# Questions for a Nanobody Facing a Helix and a Strand

Picture a glutamate on the surface of a helix, a negative charge with greasy neighbours on either side. What should a binder place against it: a charge, a ring, or both? The protein that carries it is an antibiotic biosynthesis monooxygenase from Alphaproteobacteria, and the binder is a nanobody, a single antibody domain that makes most of its contacts through three loops, CDR1, CDR2 and CDR3.

Target sequence: MKRSTFGQINRITTAAGKRDEVFQLVLTGSDKMPGCKSYVVGKDAENEDVIWVSEVWDSPDLQAASLKLPETGAAVEEAMSMIVTFETVATTAPTIAV

Starting nanobody sequence: QVQLAETGGGLVQPGGARTLSCAASESKGFPHYTGWYRQAPGKPRELVAEIKFNDTTKYGDSLKGRFTISRDNAANTVNLQMNNLAPEDTALYYCNAFYIISEGRGDYWGQGTQVTVSS

Structure prediction before any mutation:
Amino acid sequence: MKRSTFGQINRITTAAGKRDEVFQLVLTGSDKMPGCKSYVVGKDAENEDVIWVSEVWDSPDLQAASLKLPETGAAVEEAMSMIVTFETVATTAPTIAV
Amino acid sequence: QVQLAETGGGLVQPGGARTLSCAASESKGFPHYTGWYRQAPGKPRELVAEIKFNDTTKYGDSLKGRFTISRDNAANTVNLQMNNLAPEDTALYYCNAFYIISEGRGDYWGQGTQVTVSS
């Protein structure tokens, strides 16, 4: 039986001209997050102010713990002033197939 | 539209304990902070406790030690554990959370839940 995981699909709308800077902040420390199984960040193909983030974690607790990492927490604080909206558009229970 | 719902209020005897829970009506991701405020009749609203996205907490004066704020990530709630309750803790307790969502950037408030400590 495949292990259940915790997934989120998030949509970020940035202030005009801020997408590239926010994109880099969203990636900060993303390769060093315990329990993270997938972290895909994409610039919206049609809306120049929109970023999509698809996340897969072993648990909601491990996702929350990533925000306590100093580099990640600092990036969140810096991005706050450049974000118009941050919304979770879906919460999922992904099955990871390899 | 995001609405915050408080649960766990009611009547309690002095020295008793209560846990209040706050949940959002829709999942909008992590708010920057979630907090509890209270207002007794004839008194200003005051901070009870606050928890940030990174689990940093703060408490109103003289409430630390009796009251504990925590996040339950599995239930997606923010909880206030209140111990050794006294009549002066009688108040309407409000949940608030700071969101940056399409409905607006700022603080969102629940309608409140009454906690009454009777002698």

Residues are numbered sequentially along each chain, not by an antibody scheme. The glutamate is the target's E77. Around it lie the target's helical residues L67, K68, G73, V76 and M80, and beyond them a strand running from V84 to T88. In the starting design, the binder's K52 forms a salt bridge with E77 while its F53 covers the greasy surroundings. Each candidate below changes the best design so far. The structures and binding effects described here all come from computation, and none should be taken as a laboratory result.

## The CDR2 loop, with a first look at CDR3

What does the ring of the binder's F53, in CDR2, contribute? Try F53->I, which keeps a greasy side chain but gives up aromaticity. This candidate ranks worse, so the starting design remains the best design so far. F53 lies against the target's L67, G73, V76 and E77; with I53, the model offers no arrangement it trusts. Perhaps a branched aliphatic chain cannot replace the flat aromatic surface.

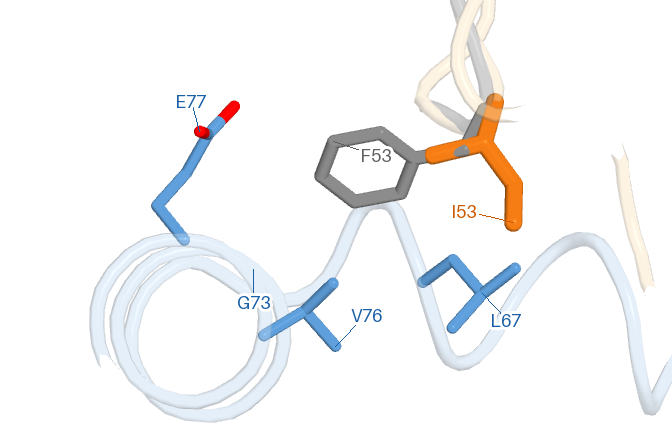
Close-up of F53->I laid onto the earlier design's pose, old side chain gray, new one orange, and target residues L67, G73, V76 and E77 blue. The close-ups each come from a single predicted structure, whose polar contacts are dashed; a bond that most other predictions lack is treated as absent in the text.

Now move to CDR3, where the binder's I101 faces the target's strand. Would an acid do there, as in I101->E? The substitution is predicted to be harmful and is not carried forward. I101 rests against the target's E87, and no reliable contacts can be read for E101. A likely reason is charge: the new glutamate would bring a second negative group towards E87.

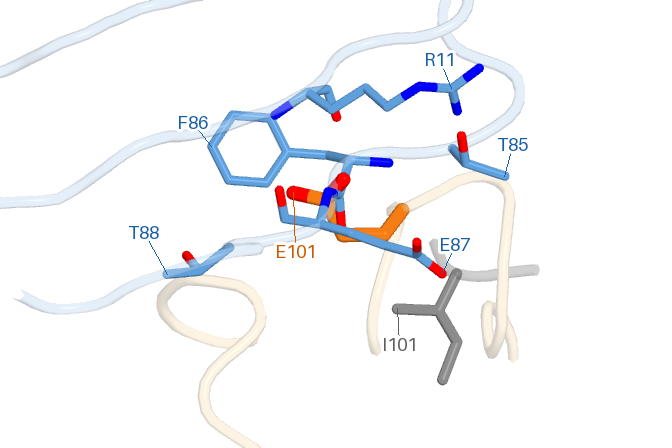
Close-up of I101->E laid onto the earlier design's pose, with target residues R11, T85, F86, E87 and T88.

Back at position 53 of the binder, could a long, flexible side chain fill the space of the ring? F53->M asks exactly that. It ranks worse than the best design so far, which stays in place. The phenylalanine's contacts with the target's L67, G73, V76 and E77 give way to an uncertain placement for M53. Methionine is greasy and fairly large, so the missing aromatic ring is again a reasonable suspect.

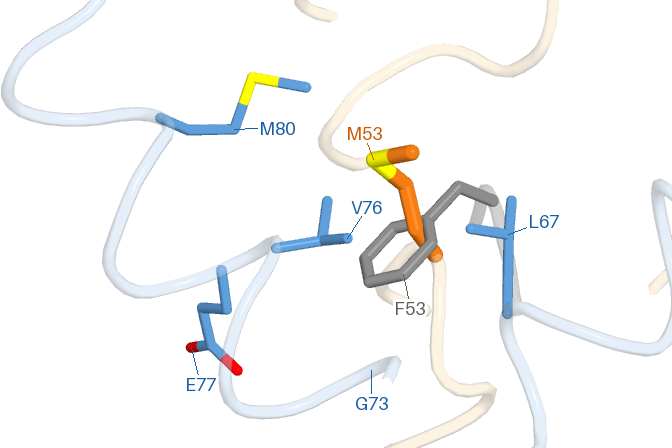
Close-up of F53->M, with target residues L67, G73, V76, E77 and M80.

What about the binder's next CDR2 residue, N54? Consider N54->G, which removes the side chain altogether. The candidate ranks worse and is set aside. N54 only grazes the target's L67 and K68, and the model is unsure where G54 would sit. Losing the polar amide may matter, though such light contact does not fully explain the result.

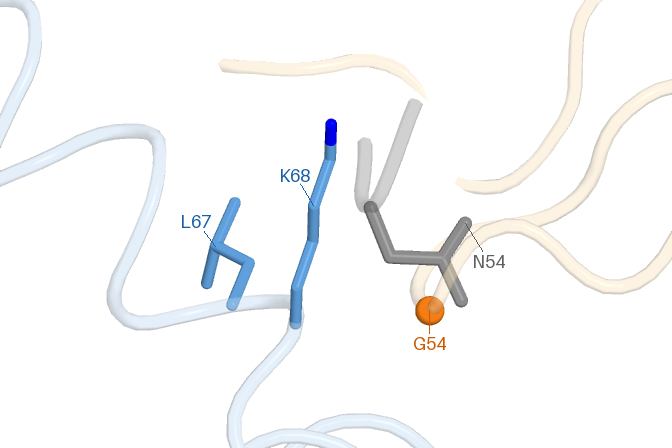
Close-up of N54->G, with target residues L67 and K68.

And if the binder's F53 is cut back almost to nothing, as F53->A does? The prediction is harmful, and the best design so far is unchanged. The ring that covered the target's L67, G73, V76 and E77 is gone, and A53 comes with no dependable pose. Alanine has neither the aromaticity nor the size to cover that surface, which probably accounts for the loss.

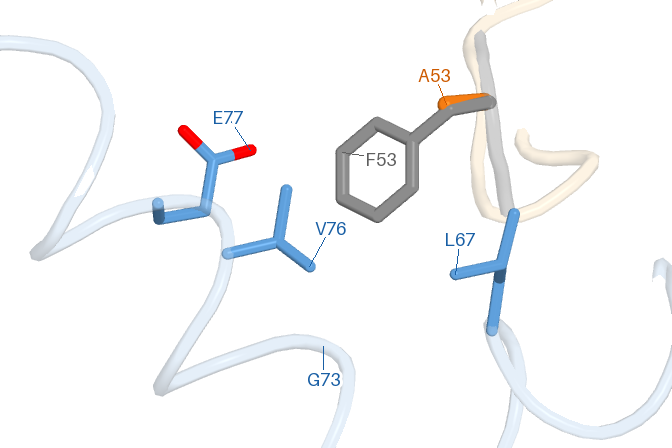
Close-up of F53->A laid onto the earlier design's pose, with target residues L67, G73, V76 and E77.

Since the target's L67 is close to the binder's N54, might a greasy residue do better there? The substitution is N54->I. It ranks worse, and the starting design is kept. The asparagine's slight touch on the target's L67 and K68 is not replaced by any contact the model is sure of. One possible reading is that an apolar side chain is a poor exchange for a polar one beside the charged K68.

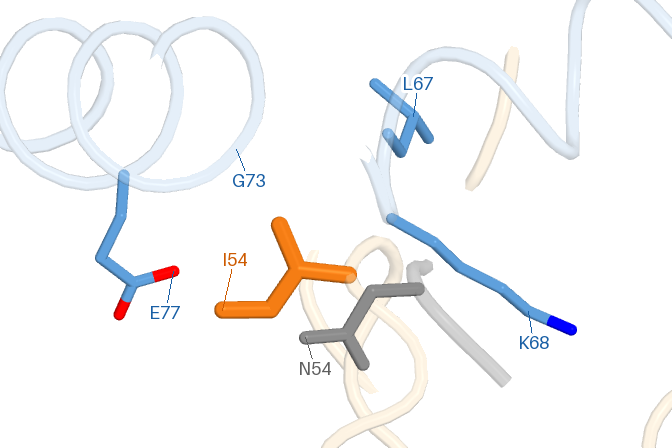
Close-up of N54->I, with target residues L67, K68, G73 and E77.

Does the answer change if the greasy residue is aromatic? N54->F puts a second ring beside the binder's F53. This candidate, too, is predicted to be harmful, leaving the best design so far as it was. N54 made only marginal contact with the target's L67 and K68, and F54 has no settled position in the model. Glycine, isoleucine and phenylalanine share one thing here: each lacks asparagine's polar side chain. That fits all three results without proving the cause.

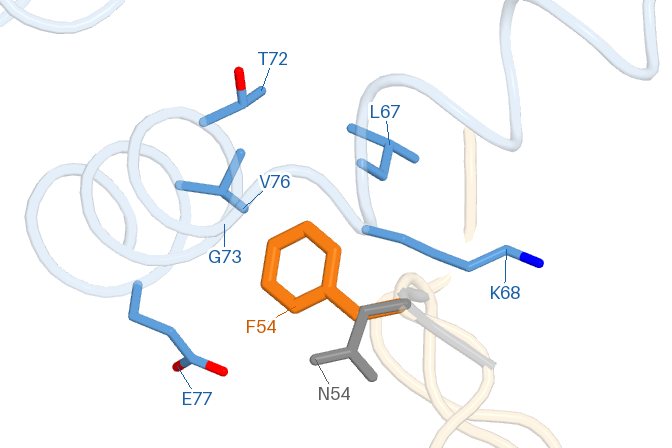
Close-up of N54->F laid onto the earlier design's pose, with target residues L67, K68, T72, G73, V76 and E77.

## The CDR1 loop

CDR1 reaches towards the far end of the target's strand. What if its small G29 becomes a large, positively charged residue, in G29->R? The substitution ranks worse, and nothing is carried forward. G29 lightly meets the target's T88, whereas R29 cannot be placed with confidence. Sheer size is a plausible problem, since glycine has no side chain and arginine has a long one.

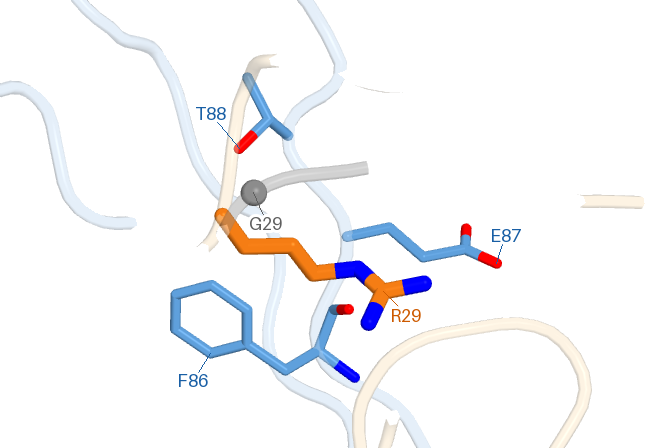
Close-up of G29->R laid onto the earlier design's pose, with target residues F86, E87 and T88.

Next door is the binder's F30. Is its ring improved by a hydroxyl group, the only difference in F30->Y? The model predicts harm, so the phenylalanine stays. F30 lies on the target's A64 and L67, both greasy, and no firm contacts are seen for Y30. The aromatic ring is still present, so the added polar group is the natural suspect in such apolar company.

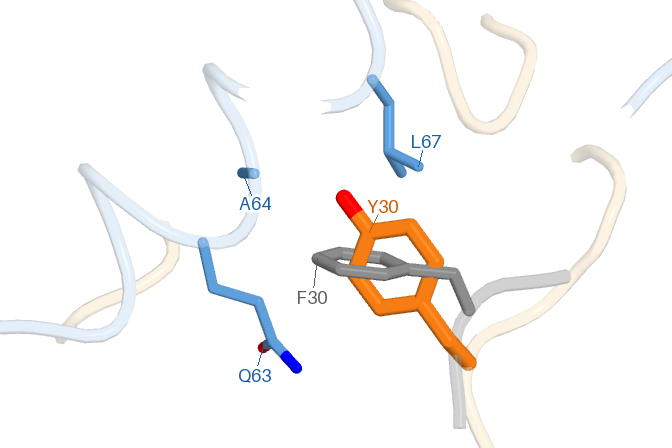
Close-up of F30->Y, with target residues Q63, A64 and L67.

## The CDR3 loop along the strand

Return to the binder's I101, opposite the target's E87. How does a small, polar, uncharged residue fare, as in I101->T? This candidate ranks far better and becomes the best design so far. The isoleucine's packing on E87 is replaced by a backbone-to-backbone hydrogen bond between T101 and the target's F86. The neighbouring S102 of the binder now also pairs by backbone with F86, and it packs on E87. Threonine may suit this place because it is polar without adding a negative charge.

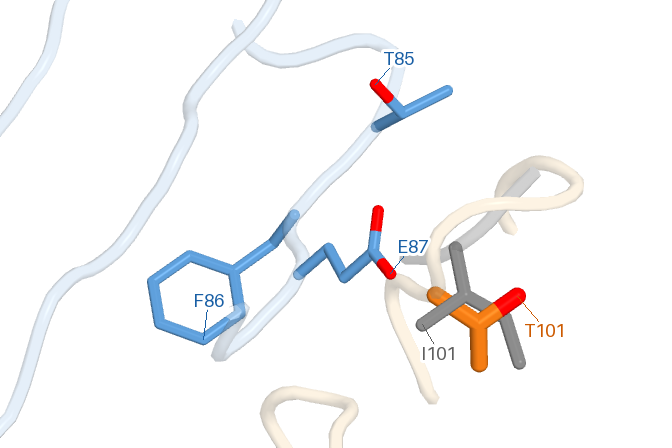
Close-up of I101->T, with target residues T85, F86 and E87.

With T101 in place, what becomes of the binder's G104, a little further along CDR3? G104->L adds a bulky greasy side chain. The result is far worse, and the design with T101 stands. G104 just brushes the target's V84 and T85, and L104 has no pose worth trusting. Both target residues might seem welcoming to leucine, so lack of room for the larger side chain is the likelier explanation.

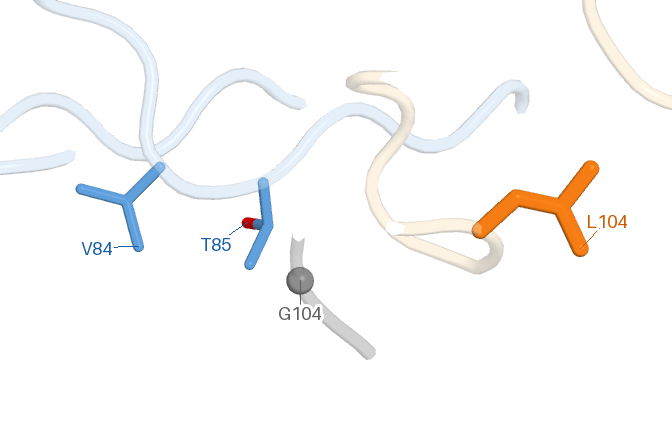
Close-up of G104->L laid onto the earlier design's pose, with target residues V84 and T85.

Can the binder's S102 be exchanged for a larger polar residue? The substitution is S102->N. It ranks better, and N102 joins T101 in the best design so far. Curiously, the local contacts look the same: N102, like S102, pairs by backbone with the target's F86 and packs on E87. Elsewhere, the binder's F30 gives up its contact with the target's L67. Nothing in these contacts explains the gain.

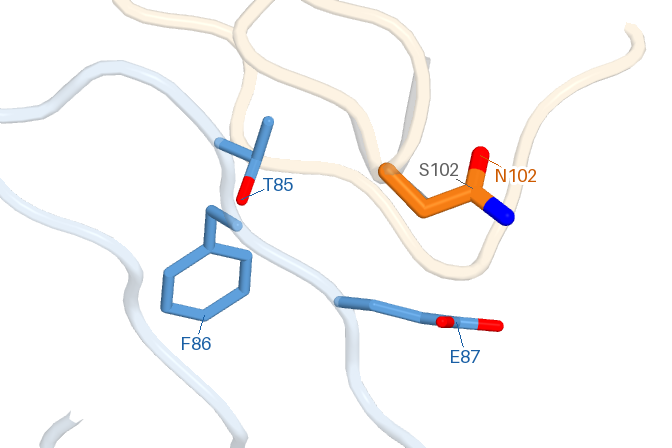
Close-up of S102->N, with target residues T85, F86 and E87.

## Around all three loops

In this new best design, the binder's F30 packs on the target's V76, M80 and F86. Is a greasy side chain enough there, or must it be aromatic? F30->L tests the point and ranks far worse; the phenylalanine is retained. For L30, the model gives no clear picture of what it touches. Leucine is apolar, so the lost ring is the probable cause. Together with the tyrosine result, this suggests that a plain aromatic ring suits the position.

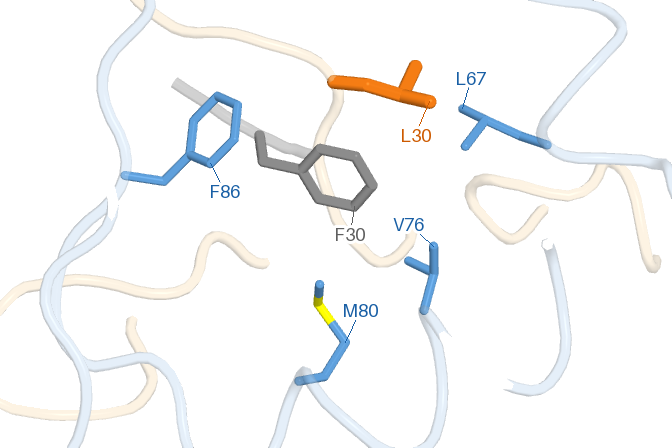
Close-up of F30->L laid onto the earlier design's pose, with target residues L67, V76, M80 and F86.

What does the binder's R105 do near the end of CDR3? Suppose it turns greasy, in R105->I. The substitution is predicted to be strongly harmful, and the best design so far holds. The side chain of R105 hydrogen bonds to the backbone of the target's M80 and I83, and I105 has no contacts that can be relied on. Isoleucine lacks arginine's long, polar, charged side chain, which would account for the drop.

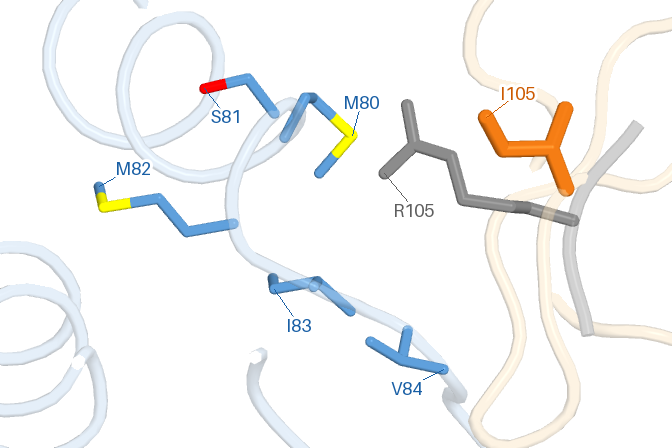
Close-up of R105->I laid onto the earlier design's pose, with target residues M80, S81, M82, I83 and V84.

The binder's E103, also in CDR3, carries a negative charge not far from the target's E87. Does reversing it, with E103->R, change anything? It is predicted to be harmless, ranking about level, and E103 is kept. The glutamate only skims the target's T85, and R103 holds no lasting contact with the target. With so little contact at stake, a neutral outcome is unsurprising.

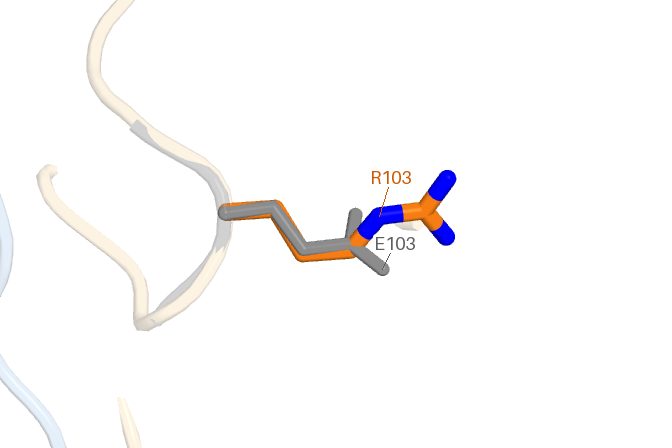
Close-up of E103->R, with no target residue close enough to be drawn.

Now for the glutamate we began with. Could a histidine stand in for the binder's K52, in K52->H? This candidate ranks far worse and is not adopted. K52 forms a salt bridge with the target's E77; H52 keeps no stable contact, and the whole binder is modelled in a different pose. Histidine is shorter than lysine and mostly uncharged at neutral pH, so a weaker answer to E77's negative charge is a sensible inference.

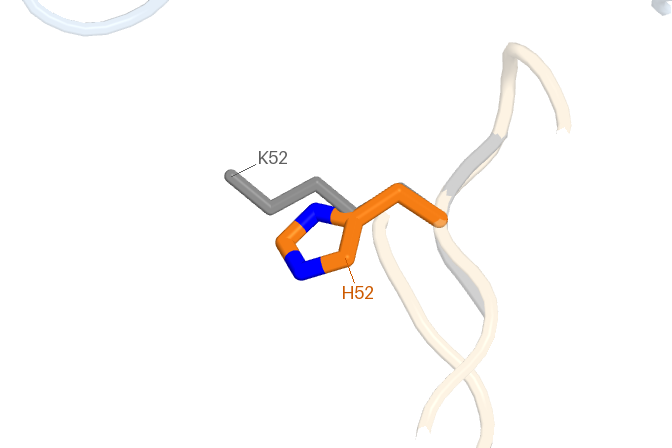
Close-up of K52->H, the old binder laid onto the new pose, with no target residue close enough to be drawn.

Can a residue matter without touching the target? The binder's T56, in CDR2, lets us ask, through T56->K. The candidate ranks worse, and T56 remains. Neither the threonine nor the lysine makes lasting contact with the target, while the binder's F30 regains its packing on the target's L67. These contacts offer no reason for the decline.

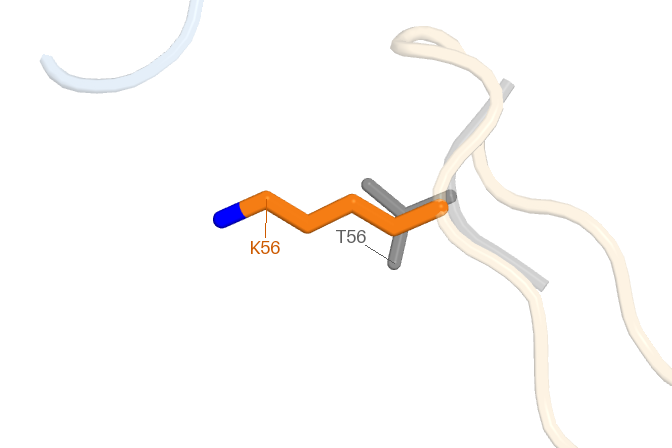
Close-up of T56->K, with no target residue close enough to be drawn.

If isoleucine cannot replace the binder's R105, might a residue with both a ring and a hydroxyl? R105->Y ranks far worse, and the arginine keeps its place. The side-chain hydrogen bonds from R105 to the backbone of the target's M80 and I83 have no dependable successor in Y105. Tyrosine is polar at its tip, but it lacks arginine's length and positive charge, as isoleucine does.

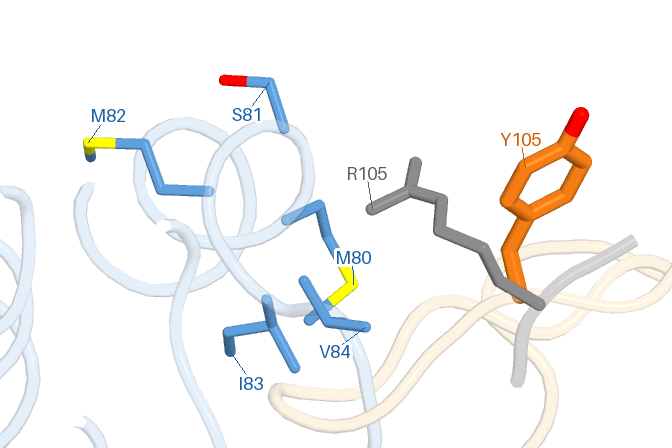
Close-up of R105->Y laid onto the earlier design's pose, with target residues M80, S81, M82, I83 and V84.

## The assembled interface

Which design is left standing? It is the one with two substitutions, I101->T and S102->N, and it ranks far better than the start. Its interface is modelled with moderate confidence.

Final nanobody sequence: QVQLAETGGGLVQPGGARTLSCAASESKGFPHYTGWYRQAPGKPRELVAEIKFNDTTKYGDSLKGRFTISRDNAANTVNLQMNNLAPEDTALYYCNAFYITNEGRGDYWGQGTQVTVSS

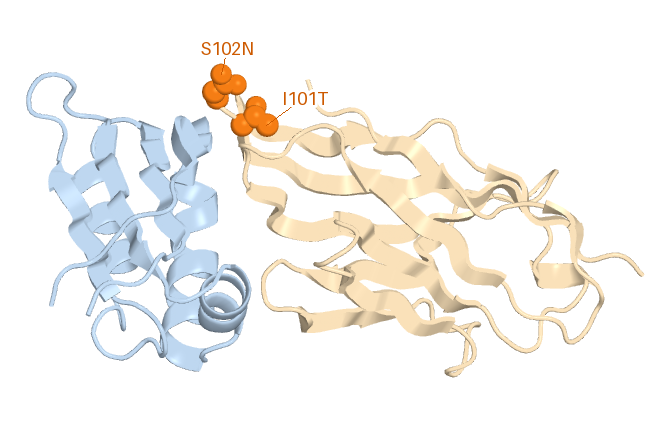
The whole final complex, target pale blue and binder pale orange, with the side chains that differ from the start as orange spheres.

## What this target wants from a binder

What, then, do the predictions favor? Against the target's helices, they favor a positive charge at binder position 52 to meet E77, and an aromatic ring at 53 over L67, G73, V76 and E77. Isoleucine, methionine and alanine all rank worse at 53. Position 30 favors phenylalanine itself, since both the added hydroxyl and the loss of the ring are predicted to hurt. The binder's D55, which forms a salt bridge with the target's K68, looks worth keeping, though no substitution tests it.

Along the target's strand, the predictions favor CDR3 residues that pair by backbone with F86 and carry small or medium, polar, uncharged side chains near E87: threonine at 101 and asparagine at 102. An acid at 101 is best avoided. Arginine at 105 should stay, given its side-chain hydrogen bonds to the backbone of M80 and I83.

Some positions ask for restraint. Bulk in place of the glycines at 29 and 104 is predicted to be harmful, and asparagine at 54 outranks all three replacements despite its slight contact. Position 103 seems tolerant, at least of arginine. Lysine at 56 is disfavored for reasons the contacts do not reveal, a reminder that a list of contacts is only part of the answer.